The target is a DUF6455 domain-containing protein from Paracoccaceae, and the sequence used here may be a single domain of it. The binder is a 91-residue helical minibinder.

Target sequence: MTCHPPKPLGDATTHYWLVQDMARAAGVDLAAEVESGNLTTENWSNMVQRCRGCAWERDGGCSRWMAAQETDDPIDVPSLCENVETFAKLRMPAAE
Starting binder sequence: MDEIFEEFRKKFKKFLRKLIELARENPDKSFEEIIDIAKIYAIMMIELLERRLRRKGDEDEESIEKIDELKREFEEQIKELREKIEEIRKN

Modelled complex:
Amino acid sequence: MTCHPPKPLGDATTHYWLVQDMARAAGVDLAAEVESGNLTTENWSNMVQRCRGCAWERDGGCSRWMAAQETDDPIDVPSLCENVETFAKLRMPAAE
Amino acid sequence: MDEIFEEFRKKFKKFLRKLIELARENPDKSFEEIIDIAKIYAIMMIELLERRLRRKGDEDEESIEKIDELKREFEEQIKELREKIEEIRKN
């Protein structure tokens, strides 16, 4: 068992659902974005891979932050999230 | 009804073929990395299928059983993918 380089990625299934949880918090429905043509399945898969490498969640930070949210309203994705820019783009209307 | 399941079944098989080619052309990518991409895609395919069925109003018990069957098929295909990549990289 090699211990360190490179650091193992987080569990694929766990991070798939973390991405979905963050999308819900941001008011983004990823499956709907795919159906609308605003997101490809490749881009969605890349979001999950980026999340699996997230240093913030390595210590459970994203999970704790998400559990602490007490509102149903969409919230801004923290800059600590590896997908913050992608969520920002998805929240913007394609036209204006 | 069975046509939408075949559509997603075909999409998954096509994606796995692309992963086999990726493995062949990129020997530096680990088995675990490729297999995890396949697992993520399987979950995405099932979620997209479920949403399509919900929009059509086809959420009956027969559809649920077919979804469970497809999940098992995807899992088996991922096991076969691992074996295929191991063979390609051995010889």
């Amino acid at each position: 068992m090699t211990c360190h380089p490179p650091k193992p990625l987080g569990d694929a299934t766990t991070h798939y659902w973390l991405v979905q949880d963050m999308a819900r918090a941001a008011g983004v429905d990823l499956a709907a974005e795919v159906e609308s043509g605003n997101l490809t399945t490749e881009n969605w898969s890349n979001m999950v891979q980026r999340c699996r490498g997230c240093a913030w969640e390595r210590d459970g930070g994203c999970s704790r932050w998400m559990a602490a949210q007490e509102t149903d309203d969409p919230i801004d994705v923290p800059s600590l999230c590896e997908n913050v820019e992608t969520f920002a783009k998805l929240r913007m209307p394609a036209a204006e | 009804m069975d046509e939408i399941f075949e559509e997603f079944r075909k999409k998954f098989k096509k994606f796995l073929r692309k992963l086999i080619e990726l493995a062949r052309e990129n020997p530096d990518k680990s088995f675990e990395e490729i297999i995890d991409i396949a697992k993520i895609y399987a979950i995405m395919m099932i979620e997209l299928l479920e949403r399509r069925l919900r929009r059509k109003g086809d959420e009956d018990e027969e559809s649920i059983e077919k979804i469970d069957e497809l999940k098992r098929e995807f899992e088996e295909q991922i096991k076969e993918l691992r074996e295929k990549i191991e063979e390609i990289r051995k010889n």

The poses and effects described here all come from computation, not from measurement, and real binding may differ.

The starting design meets the target through one face of its second helix. At one end, binder D36 packs on the target's A12 and R52 and forms a salt bridge with that arginine. Binder I40 follows, against the target's A12 and V48, and then I43, against the target's Y16. In the middle, binder M44 lies among the target's Y16, T41, W44 and S45, while E47 hydrogen-bonds to the target's Y16 and Q20. Binder L48 fills a greasy patch made by the target's A31, V34 and W44. Towards the far end the contacts turn ionic: binder R51 pairs with the target's D29 and also packs on A31, and binder R55 pairs with the target's E35. The site is therefore oily and aromatic at its center, with charged residues around it.

The first mutant carries I40->L. In the parent, I40 packs on the target's A12 and V48. The mutant is predicted to bind more weakly, and the parent stays as it was. L40 keeps V48 and reaches Y16 and S45, but it no longer packs on A12. Leucine is the same size as isoleucine and just as greasy, so the difference probably lies in its shape.

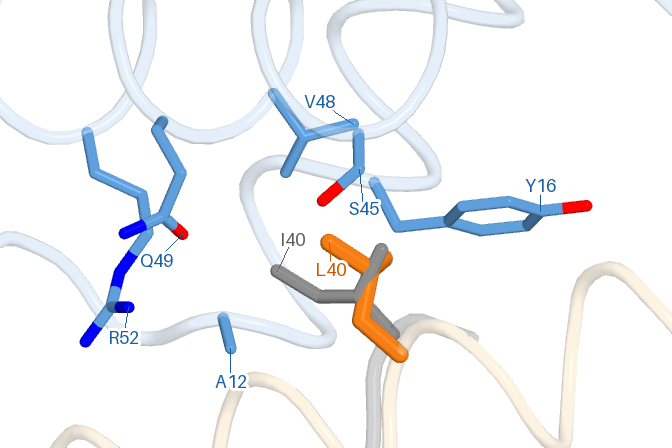
Close-up of I40->L, with the old side chain in gray, the new one in orange and the target's residues, including A12, Y16, S45 and V48, in blue. Each close-up shows one of several predicted models, with close polar atoms joined by dashes; the text counts only contacts that most of the models share.

The second mutant carries Y41->A. Y41 sits beside the main contact face and makes only slight contact with the target's T41. The calculation strongly disfavors the change, and the parent is kept. The model no longer places the mutant with confidence, so no new contacts can be read. So slight a contact does not account for so large a loss.

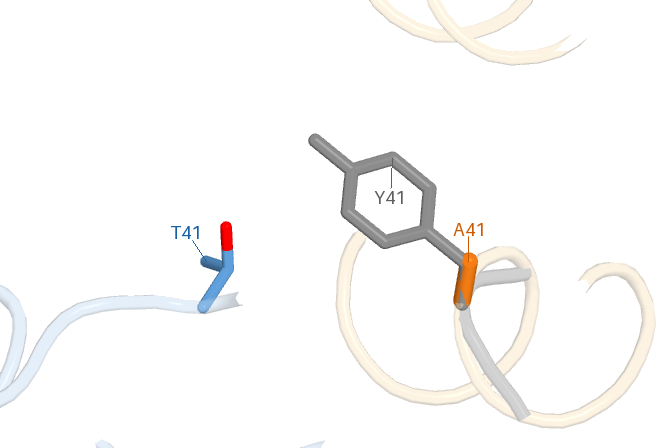
Close-up of Y41->A, laid onto the parent's pose, beside the target's T41.

Next comes M44->H, at the center of the interface, where the parent's methionine packs on the target's Y16, T41, W44 and S45. This mutant is predicted to bind far more weakly and is not carried forward. Its placement against the target is uncertain too. A likely reason is that histidine is more polar than methionine and gives up greasy contact in a largely aromatic setting.

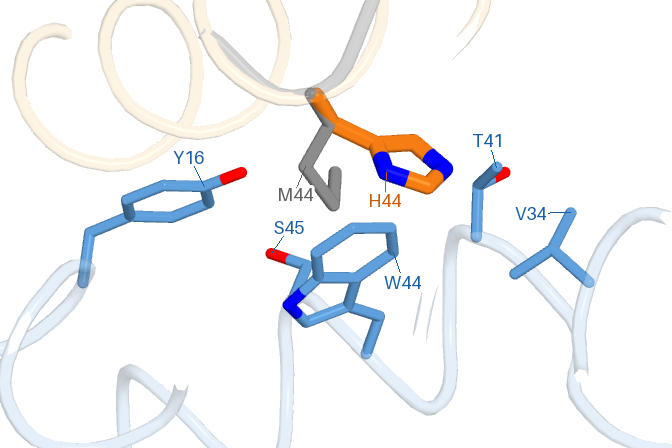
Close-up of M44->H, laid onto the parent's pose, among the target's Y16, T41, W44 and S45.

L48->E changes the leucine that packs on the target's A31, V34 and W44. The calculation disfavors it heavily, the predicted pose loses its reliability, and the parent is retained. The inference here is simple: a negative charge replaces a greasy side chain on a greasy patch, where nothing is seen to compensate for it.

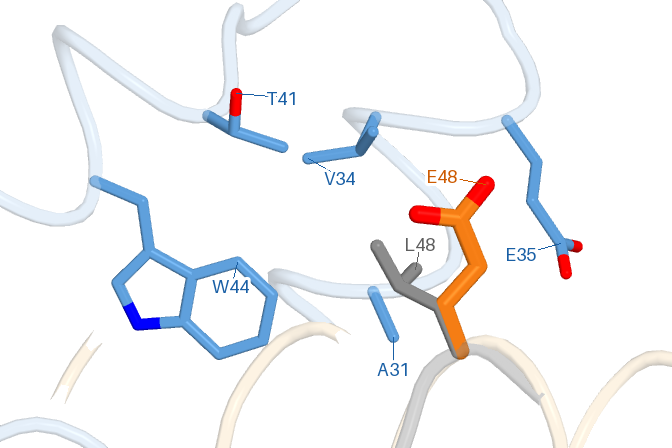
Close-up of L48->E, laid onto the parent's pose, against the target's A31, V34 and W44.

In the next mutant, R51->Y replaces the arginine that forms a salt bridge with the target's D29 and packs on its A31. This mutation is favored by the calculation, and the mutant becomes the new parent. Y51 gives up the salt bridge and packs on the target's A31, A32 and E35. Nearby, binder I43 and E47 gain contact with the target's W17, and E47 also packs on Y16, while M44 loses Y16 and R55 loses its salt bridge with E35. The broad aromatic ring probably covers the two alanines better than arginine does, enough to outweigh the lost charge pairs.

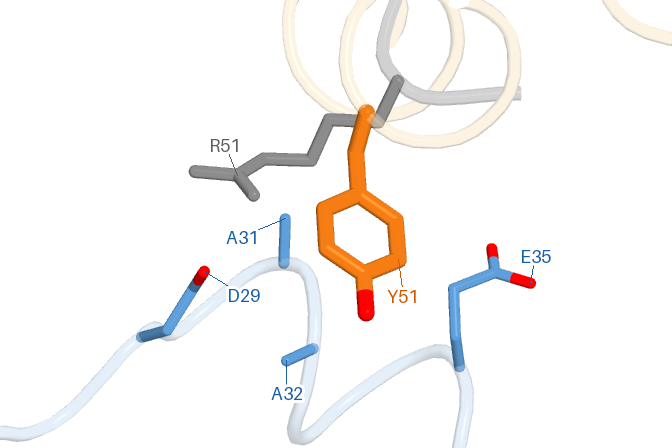
Close-up of R51->Y, with the target's D29, A31, A32 and E35.

Position 41 is then changed again, this time in the parent that holds Y51. The mutation is Y41->D, and the tyrosine it replaces still only grazes the target's T41. Predicted binding is essentially unchanged, and the parent stays. D41 forms a hydrogen bond to the target's S45, which may make up for the lost ring. Since the small aspartate is tolerated, small size alone cannot explain the result with alanine.

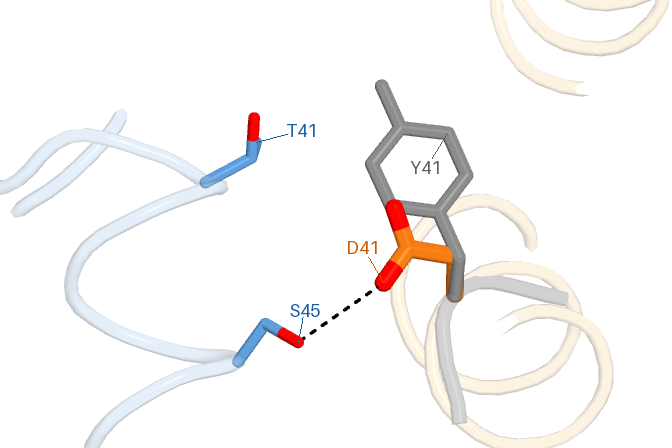
Close-up of Y41->D, with the target's T41 and S45.

Y41->F tests the same tyrosine by removing only its hydroxyl group. The calculation sees no real difference, and the parent is kept. F41 makes the same slight contact with the target's T41, which suggests that the hydroxyl contributes little.

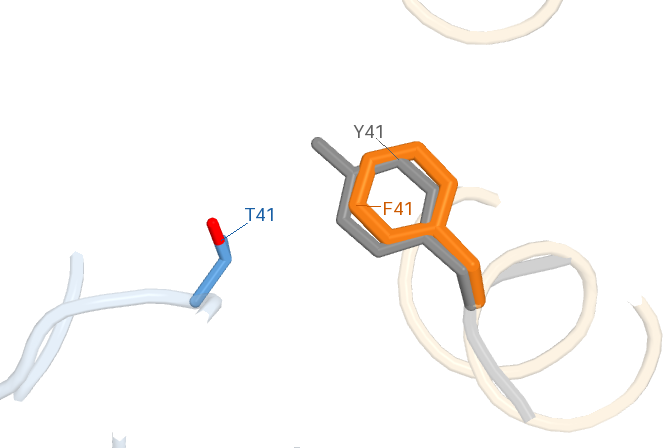
Close-up of Y41->F, beside the target's T41.

The next mutant combines D36->F/I40->V/Y41->Q. In the parent, D36 packs on the target's A12 and R52 and holds a salt bridge with R52, I40 packs on A12 and V48, and Y41 touches T41 slightly. The triple mutant is predicted to bind far more weakly, with no dependable pose, and is set aside. Losing the acid that faces the target's arginine is a plausible cause, but the three mutations arrive together and their shares cannot be separated.

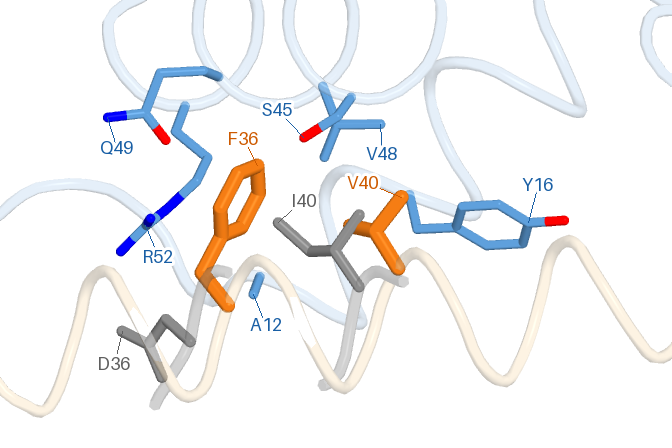
Close-up of I40->V and D36->F, near the target's A12, V48 and R52.

R55->L alters a residue that, since Y51 came in, has no steady contact with the target. The mutant is rated about equal to the parent, which is retained. L55 finds no steady contact either, in keeping with a position that now lies outside the working interface.

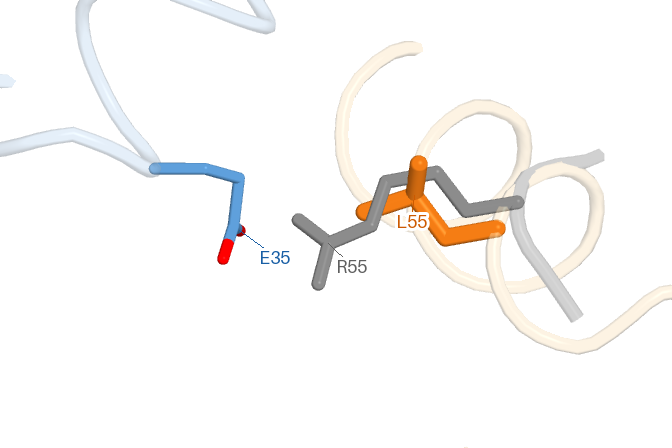
Close-up of R55->L, near the target's E35.

I43->H changes an isoleucine that packs on the target's Y16 and W17. The mutant is predicted to bind more tightly and becomes the parent. H43 hydrogen-bonds to the target's T13 and packs on T13 and Y16, and its backbone also hydrogen-bonds to Y16. Around it, binder I40 gains the target's S45, while E47 exchanges its contacts with Y16 and W17 for packing on W44. Histidine probably suits this spot because it can hydrogen-bond to a polar threonine while its ring packs on a tyrosine.

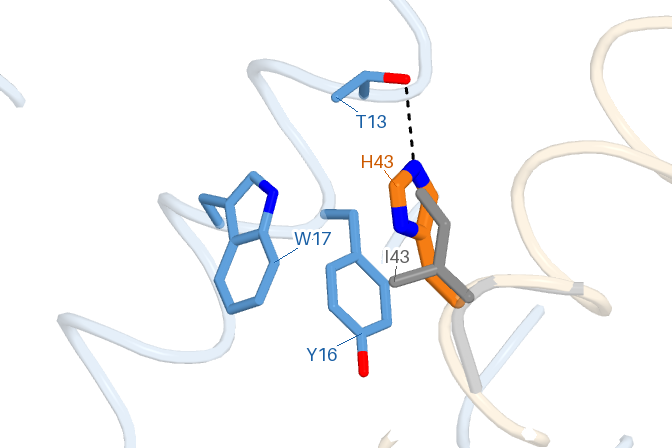
Close-up of I43->H, with the target's T13, Y16 and W17.

K79->E reverses a charge on the third helix, where the lysine has no steady contact with the target. Predicted binding does not move appreciably, and the parent stays. E79 makes no steady contact either, so the charge probably lies too far from the target to matter.

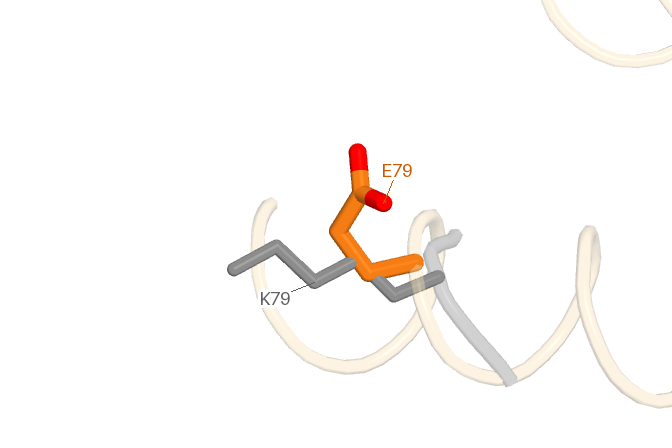
Close-up of K79->E on the third helix, with no target residue near enough to be drawn.

Another triple mutant carries F31->A/M44->I/E47->T. F31 has no steady contact with the target, M44 packs on the target's T41, W44 and S45, and E47 hydrogen-bonds to Q20 and packs on W44. The calculation favors the combination, and all three mutations pass into the new parent. A31 still touches nothing on the target, and I44 keeps all three of the methionine's contacts. T47 stays packed on W44 and hydrogen-bonds to Y16 instead of Q20, while binder I40 adds contact with Q49. Replacing a charged glutamate with a small, neutral threonine beside a tryptophan may help, but the gain belongs to the set and cannot be assigned to one member.

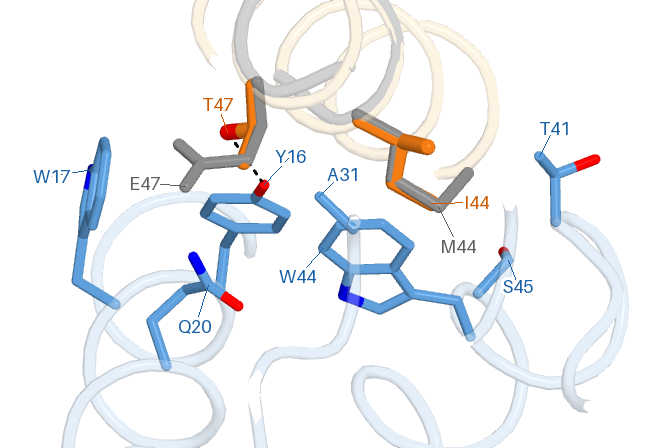
Close-up of M44->I and E47->T, with the target's Y16, Q20, T41, W44 and S45.

K29->Y/S30->T/I37->L comes next. K29 and S30 lie in the loop before the second helix, without steady target contact, and I37 only brushes the target's Q49. The mutant scarcely differs from the parent in predicted binding and is not adopted. Y29 and T30 remain clear of the target, while L37 packs on Q49. That extra packing brings no visible benefit.

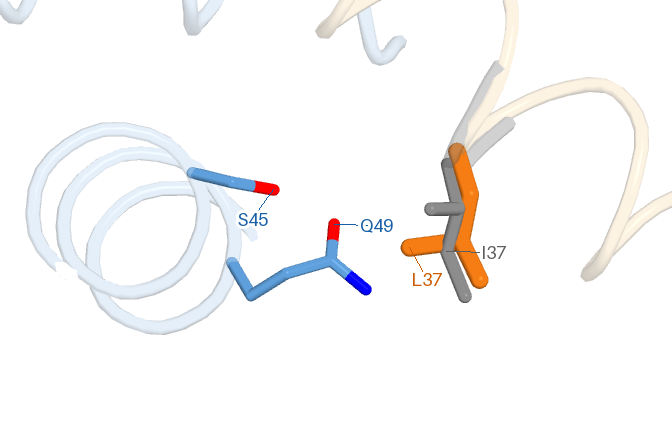
Close-up of I37->L from the triple mutant, with the target's S45 and Q49.

I40->M/L48->K/Y51->L strikes the contact face at three points. In the parent, I40 packs on the target's A12, S45, V48 and Q49, L48 on A31, V34 and W44, and Y51 on A31, A32 and E35. This mutant is predicted to bind far more weakly, without a trustworthy pose, and the parent is kept. Lysine brings a charge to the same greasy patch where glutamate fared badly, so it is a reasonable suspect, though the other two mutations may contribute.

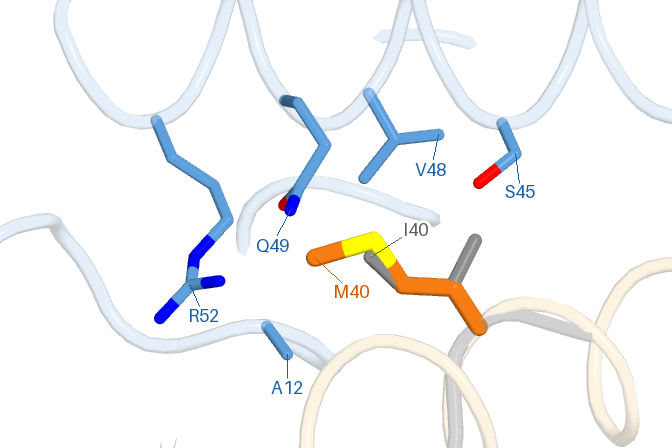
Close-up of I40->M, laid onto the parent's pose, with the target's A12, S45, V48 and Q49.

R52->N changes a binder arginine that, in the present parent, packs on the target's E35 and forms a salt bridge with it. The prediction comes out level, and the parent stays. N52 replaces the salt bridge with a hydrogen bond to E35, which may be enough to hold the balance.

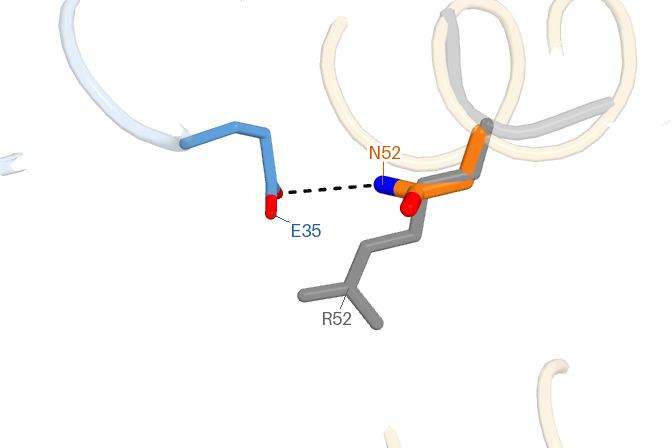
Close-up of R52->N, facing the target's E35.

I37->L is now tested alone, on the isoleucine that lightly touches the target's Q49. Again the calculation gives no meaningful change, and the parent is retained. L37 packs on Q49 as it did in the triple mutant, so this added contact appears to be worth little.

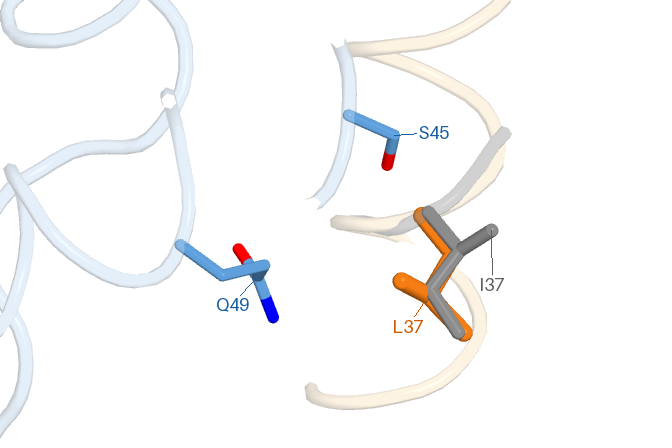
Close-up of I37->L as a single mutation, with the target's S45 and Q49.

F15->K places a charge on the first helix, at a phenylalanine with no steady target contact. The mutant is predicted to bind about as well as the parent, which stays in place. K15 makes no steady contact either, as might be expected of a position away from the interface.

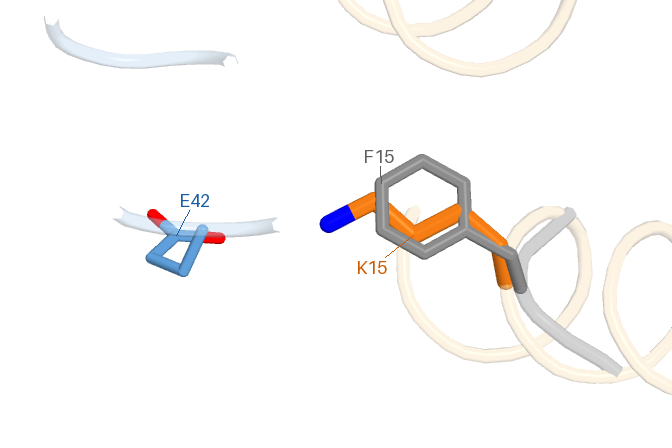
Close-up of F15->K on the first helix, with the target's E42 nearby.

The next mutant joins Y41->W/Y51->S/R55->H. Y41 touches the target's T41 slightly, Y51 packs on A31, A32 and E35, and R55 has no steady contact. The combination is disfavored by the calculation, and the parent is kept. W41 gains packing on the target's T41, E42 and S45 and a hydrogen bond to S45, while S51 retains only a faint contact with A31 and H55 touches nothing steadily. The lost tyrosine ring may outweigh what the tryptophan gains, although the mutations are not tested separately.

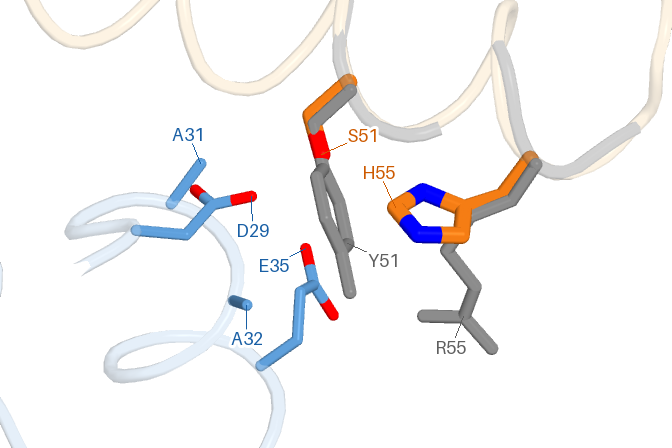
Close-up of Y51->S and R55->H, with the target's A31, A32 and E35.

S30->T, also seen earlier within a triple mutant, is tested alone on a loop serine that has no steady target contact. Predicted binding stays level with the parent, which is not replaced. T30 also stays clear of the target, and a single added methyl group there would be expected to matter little.

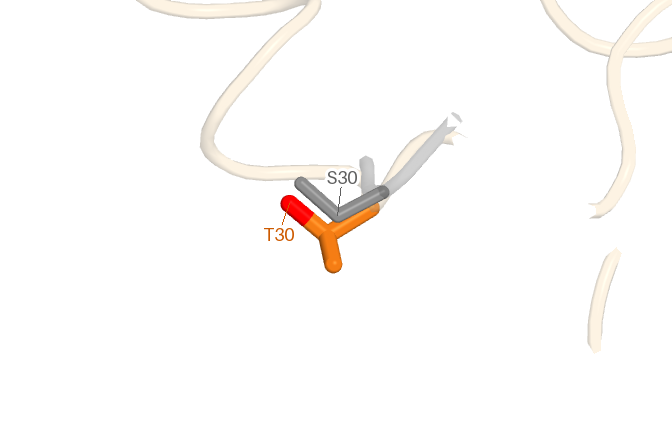
Close-up of S30->T in the loop, with no target residue near enough to be drawn.

The best design overall is therefore the parent that has stood since F31->A/M44->I/E47->T, which also carries R51->Y and I43->H. It is predicted to bind far more tightly than the starting design, in a pose the model holds with confidence.

Final binder sequence: MDEIFEEFRKKFKKFLRKLIELARENPDKSAEEIIDIAKIYAHIMITLLEYRLRRKGDEDEESIEKIDELKREFEEQIKELREKIEEIRKN

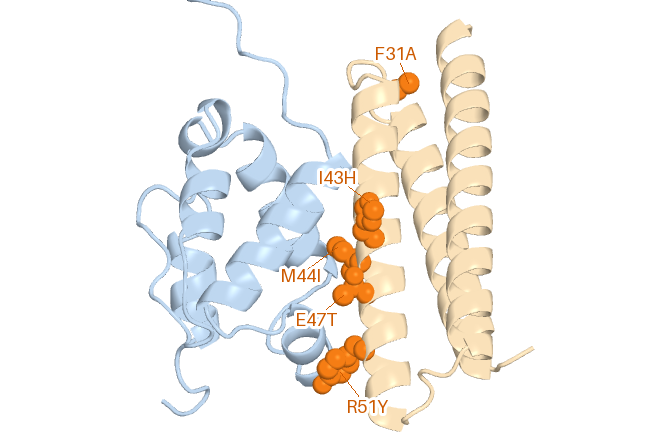
The whole final complex, with the target in pale blue, the binder in pale orange and the side chains that differ from the starting design as orange spheres.

Taken together, the predictions favor a binder that meets this target with one helix face, greasy at its center and polar or charged only where the target offers a partner. Position 48 needs a greasy side chain such as leucine against the target's A31, V34 and W44; glutamate fails there alone, and lysine fails in company. Position 44 also favors a greasy residue, with methionine and isoleucine both accommodated and histidine strongly disfavored. Isoleucine is the best choice seen at position 40, since leucine is worse alone, while valine and methionine appear only in failed combinations.

Around this core, the needs are more specific. Position 43 favors histidine, which both packs and hydrogen-bonds near the target's T13 and Y16. Position 51 favors tyrosine over arginine on the target's two alanines; leucine and serine there belong to poorer combinations, so the case against them is less certain. Threonine at position 47 works as part of a successful set, though its own share is unknown. An acid at position 36 suits the target's R52, and its one replacement, by phenylalanine, fails alongside other mutations. At position 52, either arginine or asparagine can engage the target's E35.

Position 41 calls for care: phenylalanine and aspartate are tolerated, yet alanine is strongly disfavored in the original background, for reasons the contacts do not reveal. Changes at positions 15, 30, 37, 55 and 79 have little predicted effect when made alone, so they offer little leverage on binding. What the predictions advise against most clearly is a charge on the greasy patch at position 48, or a polar ring at position 44.